Q: The target is a DUF4402 domain-containing protein from Bacteriovoracales, possibly just one domain of it: MKVLILLLISISSYSKPIKVTQVQDLEFGILVQGDSSKIIPPNSNNPNSAVFDVTGDKNTSYSILLPTQMSISLNGSGSNPIIINNFKSVPAAGANGLLDKKGRQTIGIGATLTSINVTQPPGNYFGTFTVDVIY

The starting design is a 92-residue minibinder: DKEYYTDENGNFVRYEKEPTFFILSRSDIKKLKKLLKQYEDGELTDEEFKKKMRKVLERILKPLEDAVSKGYDSKSILEYRAQVREALKLLQ

Where do they meet?

A: Two binder strands pair with target strands, one near target V133, the other between target G29–Q33 and G123–Y125. Binder F21 sits among target F28, L31, I72, I82, L113 and Y125. All structures and binding changes here are computed from predicted interfaces, not measured. Each variant is compared with the reference, the best design so far.

Q: Binder Y72, in a loop, rests against target F126. What does Y72Q do?

A: It ranks higher and becomes the reference. Q72 still touches target F126 and adds a backbone hydrogen bond to target N124, so a smaller polar residue may fit this spot better.

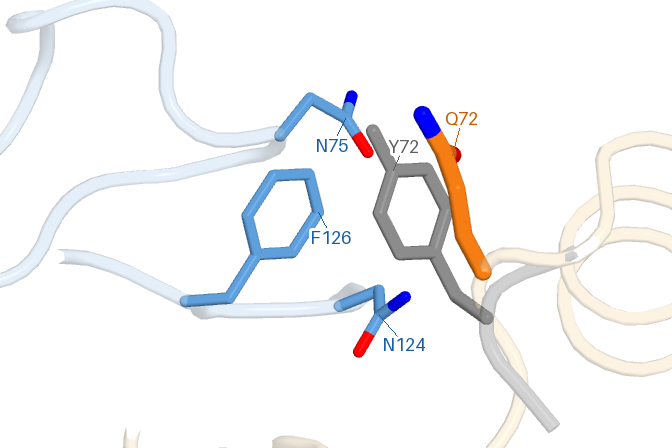
Y72Q near target N75, N124 and F126, with the old side chain gray, the new one orange and target residues blue. Each close-up shows one of several predicted models, with close polar atoms joined by dashes; the description keeps to bonds found in a majority of the models.

Q: Binder I23, on a strand, touches target V32, Q33, I116, P122 and Y125, while the backbone of helical R26 bonds to target Q33. How does I23L/R26K fare?

A: This variant ranks higher, and both swaps carry forward. L23 also reaches target L31 and Q120, while K26 keeps the backbone bond and lies against target V32. Leucine's shape may fill the largely nonpolar pocket better, but neither swap is tested alone.

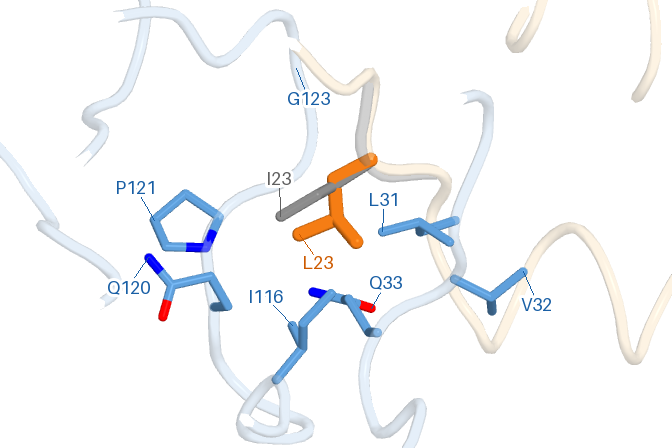
I23L among target L31, V32, Q33, I116 and Q120.

Q: Binder F12 lies on a strand against target D132 and I134. What about F12T?

A: It ranks lower. T12 keeps target I134 but loses D132, probably because threonine is too short to span both.

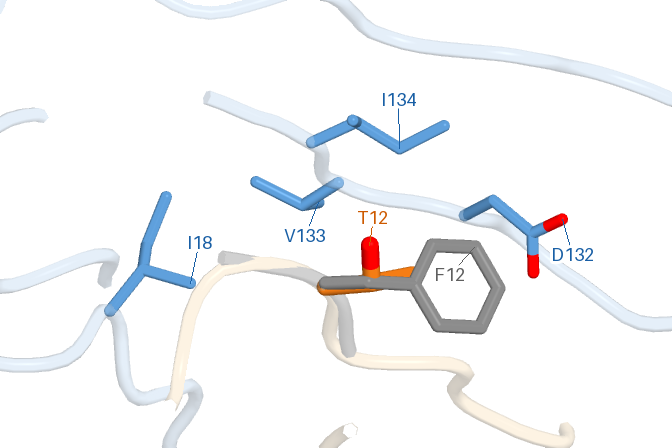
F12T beside target I18, D132, V133 and I134.

Q: Binder F22 pairs its backbone with target G29 and L31 and touches I30, G123 and N124. Binder L23 fills the pocket by target I116. What happens with F22V/L23D?

A: The variant ranks far lower, and no reliable binding arrangement emerges. Burying a charge is a plausible cause, though this pair cannot separate the swaps.

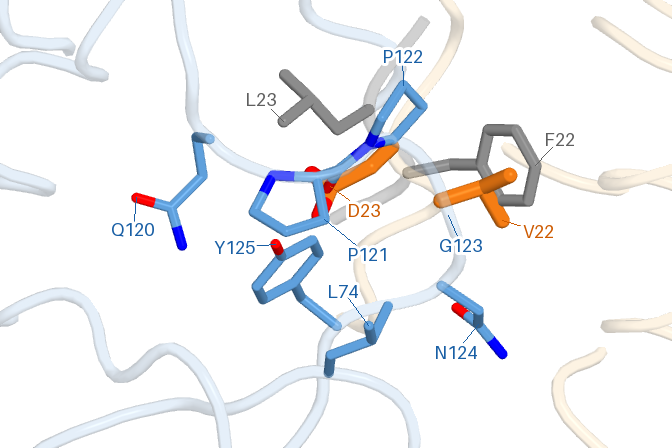
F22V/L23D laid onto the earlier pose, near target Q120, P122, G123 and Y125.

Q: And L23D alone, replacing the leucine that touches target L31, I116 and Y125?

A: That also ranks far lower. The binder adopts a different pose, with D23 forming a salt bridge to target K16. This swap is damaging by itself, presumably because the original pocket cannot compensate a carboxylate for the water it loses.

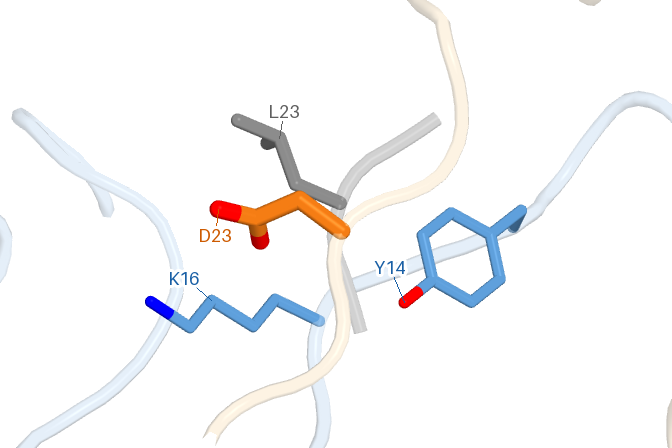
L23D near target Y14 and K16, with the old binder laid onto the new pose.

Q: Binder N11, in a loop, pairs its backbone with target Y135, and binder F12 covers target D132 and I134. Where does N11F/F12L land?

A: Lower than the reference. F11 loses the pairing and only grazes target V133 and I134, while L12 keeps just target D132. Either change could loosen this end of the strand.

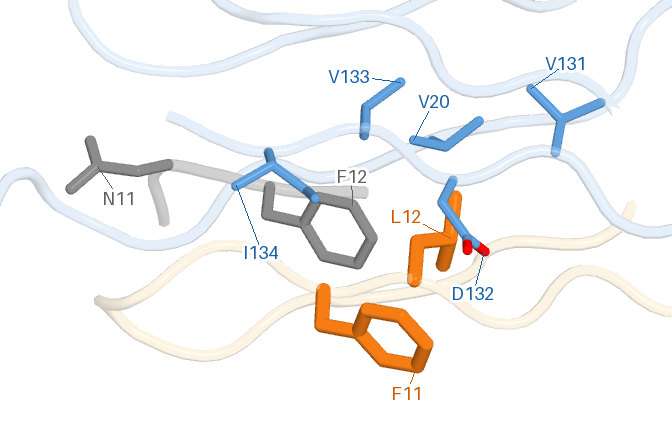
N11F/F12L near target D132, V133 and I134, with the old binder laid onto the new pose.

Q: F22Y adds a hydroxyl to the binder ring beside target I30, G123 and N124. What follows?

A: It ranks lower. Y22 keeps the same partners and backbone bonds, so its own contacts do not explain the drop. Elsewhere, the losses include binder K2's salt bridge to target D25.

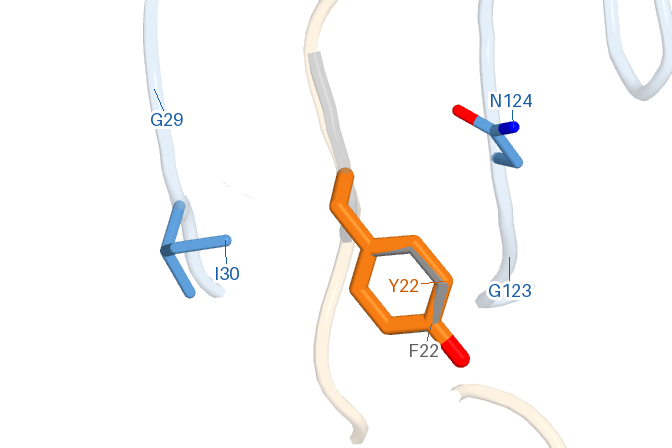
F22Y beside target G29, I30, G123 and N124.

Q: On the binder's strands, V13 touches target I18 and V20, and F21 occupies the pocket around target F28. How does V13W/F21W do?

A: It ranks far lower, although both backbone pairings survive. W13 adds contact with target K19 and a hydrogen bond to V20's backbone. W21 trades target I82, L113 and Y125 packing for M70 and I84. Tryptophan may be too bulky to sit as phenylalanine does, but either swap could be responsible.

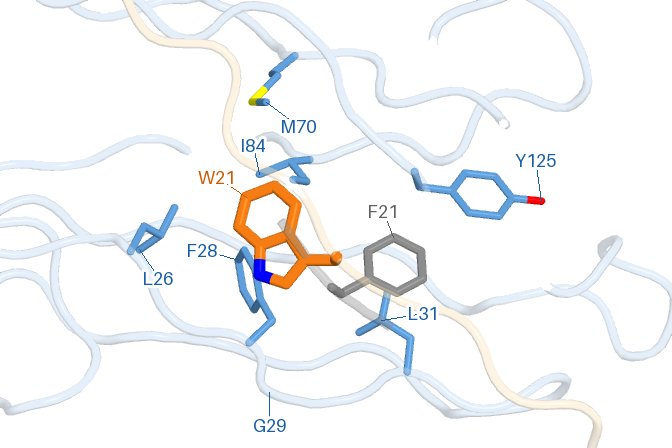
F21W among target F28, L31, M70, I84 and Y125.

Q: Binder strand residue L24 touches target I30 and pairs with L31 and Q33. In a binder helix, K75's backbone bonds to target E27. What comes of L24W/K75Y?

A: A far lower ranking, with no dependable placement on the target. The large rings may crowd the strand and helix, but there are no trustworthy contacts to check that against.

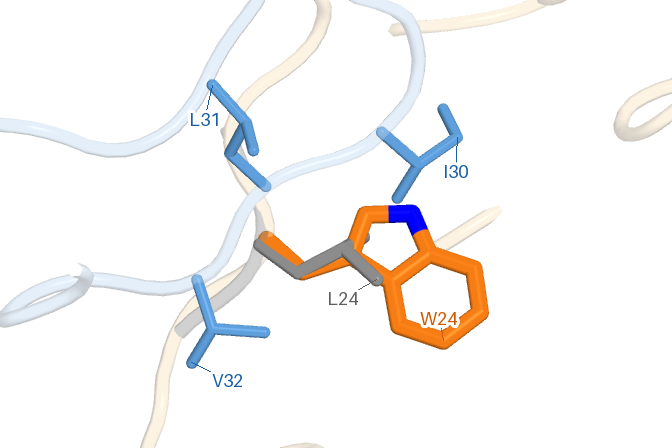
L24W beside target I30, L31 and V32.

Q: Binder strand residue K17 lies against target Q22, A50, F52 and F129 and bonds to the backbones of Q24 and V51. Binder F22 covers target I30. What about K17R/F22D?

A: This pair ranks far lower, and its pose is uncertain. Arginine might not fit lysine's niche, or aspartate might poorly replace the ring's nonpolar surface.

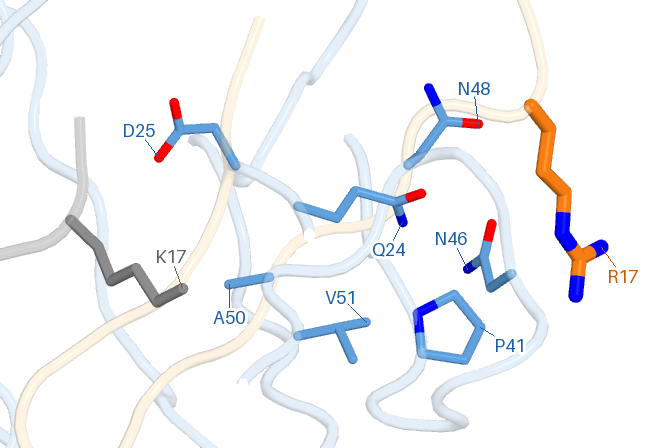
K17R laid onto the earlier pose, near target Q24, D25, A50 and V51.

Q: Binder E16, on a strand, only brushes target T128, F129 and T130, while binder Q72 meets target N124 and F126. How does E16G/Q72E compare?

A: It ranks far lower. G16 just grazes target Q22, and E72 hydrogen-bonds to target N124 but leaves F126. Glycine often destabilizes strands, and a charge may be unwelcome beside that ring, so both could contribute.

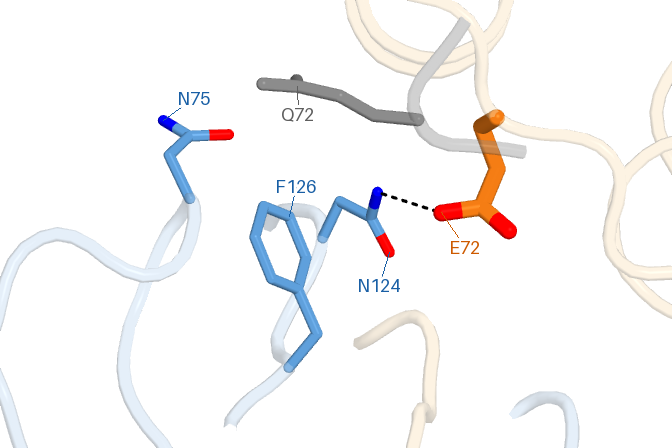
Q72E near target N75, N124 and F126.

Q: Binder S74 is a loop residue in faint contact with target E27. What does S74F bring?

A: The variant ranks far lower. F74 gains packing against target N124 and F126, while binder K17 loses its hydrogen bond to target Q22. The ring may intrude on a patch the binder already covers, though the contacts hardly explain so large a drop.

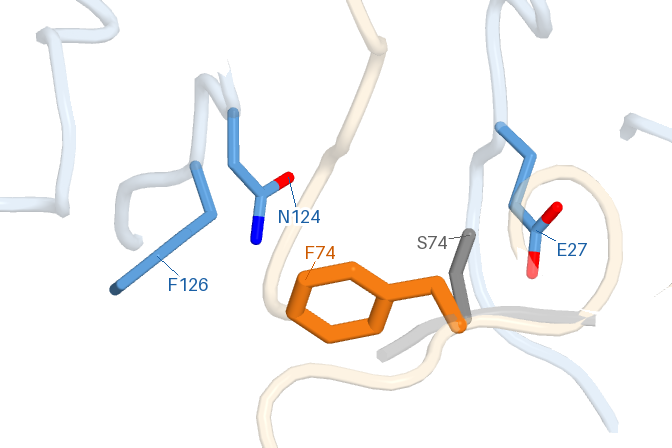
S74F near target E27, N124 and F126.

Q: Binder G10, also in a loop, makes a backbone hydrogen bond with target I18. And G10V?

A: It ranks lower. V10 loses that bond and only skims target Y135. The turn probably needs a backbone shape that glycine adopts more easily than branched valine.

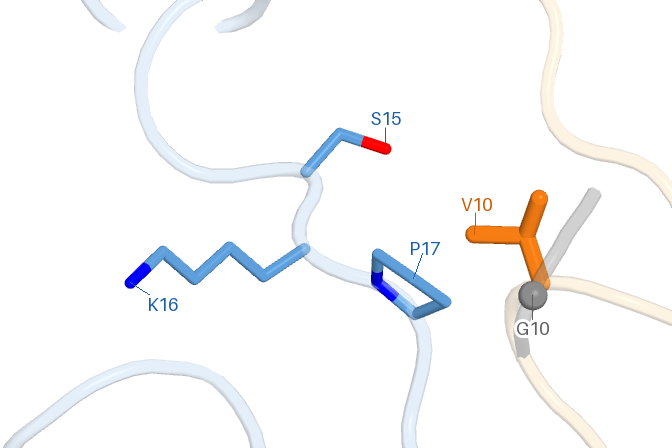
G10V near target S15, K16 and P17.

Q: In the binder's loops, S25 lightly touches target V32, Q33 and P122, and S74 brushes target E27. What happens with S25I/S74K?

A: It comes out far lower. Neither new residue holds a lasting target contact, binder F22 leaves target I30, and binder Q72 loses target N124 and F126. Both variants that enlarge S74 fare badly, which suggests that small size matters there. The share owed to S25I is unknown.

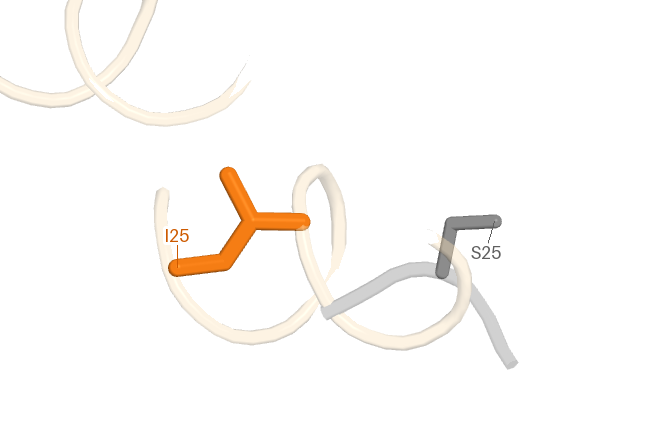
S25I with the old binder laid onto the new pose and no target residue close enough to draw.

Q: Binder strand residue T20 pairs its backbone with target L26 and F28 and touches F126. Where does T20H rank?

A: About level with the reference, which stays. H20 keeps the same contacts, suggesting that this position works mainly through its backbone.

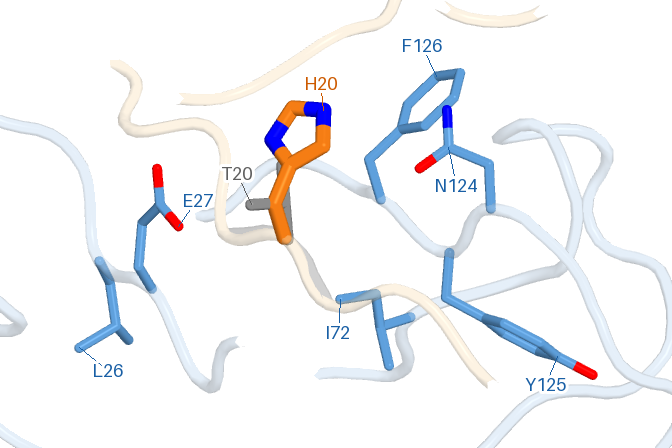
T20H near target L26, E27, Y125 and F126.

Q: Binder Y15 touches target V20 and Q22, and its strand backbone pairs with target V131. What does Y15F do?

A: It ranks higher and joins the reference. F15 keeps those contacts and adds packing against target F52 and V131. Losing the hydroxyl likely lets the ring settle into this nonpolar patch. Binder Y4 also gains a hydrogen bond to the backbone of target V20.

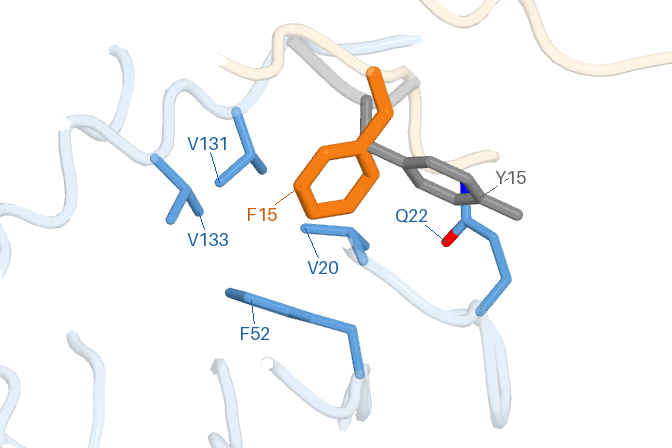
Y15F among target V20, Q22, F52, V131 and V133.

Q: What about T20S, trimming the binder threonine that pairs with target L26 and F28 and rests on F126?

A: The ranking is essentially unchanged, so T20 stays. Serine preserves those contacts, as histidine does, again pointing to the backbone as what counts.

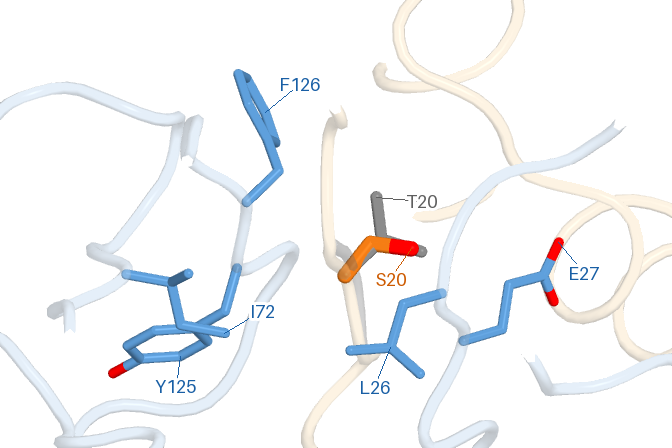
T20S near target L26, E27, Y125 and F126.

Q: Binder F22 sits against target I30, G123 and N124, and binder Q72 meets target N124 and F126. How does F22K/Q72L fare?

A: It ranks far lower, without a convincing pose. Every variant that removes the ring at binder position 22 ends this way, hinting that it matters, but each carries a second swap.

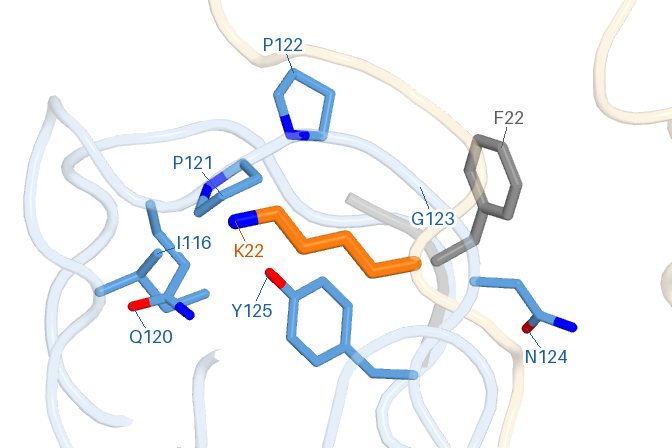
F22K laid onto the earlier pose, near target P122, G123, N124 and Y125.

Q: Which design is best overall?

A: The one carrying Y15F/I23L/R26K/Y72Q, which ranks far higher than the start and has a confidently predicted interface: DKEYYTDENGNFVRFEKEPTFFLLSKSDIKKLKKLLKQYEDGELTDEEFKKKMRKVLERILKPLEDAVSKGQDSKSILEYRAQVREALKLLQ

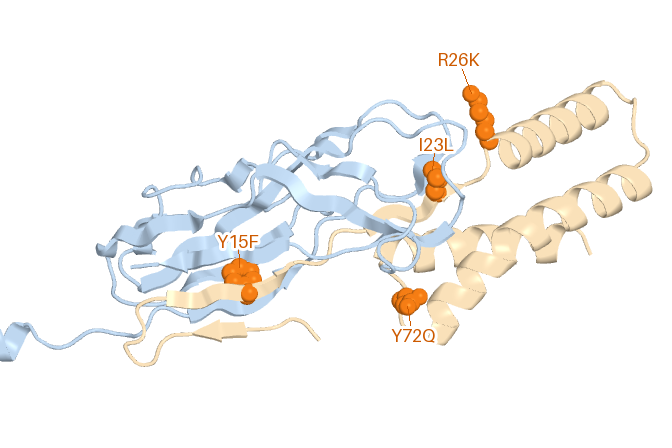
The final complex, with the target pale blue, the binder pale orange and side chains that differ from the start as orange spheres.

Q: What does this target want from a binder?

A: The predictions favor extended backbone pairing along binder positions 10 to 24, with nonpolar side chains sized to their pockets. On the binder, that means phenylalanine rather than tyrosine at 15 and 22, and a ring at 12. The best design also has F21 and L23 in the target's nonpolar pockets and K17 bonding to the target's backbone, though the advantage of those exact residues over similar ones is not isolated.

Around that core, the predictions favor glycine at binder position 10, glutamine at 72 and a small residue at 74, while 20 accepts threonine, serine or histidine. They disfavor aspartate at 23 and, less certainly, tryptophan at 21 or 24, glycine at 16 and loss of the ring at 22. Extra bulk, even when it adds contacts, does not ensure stronger predicted binding.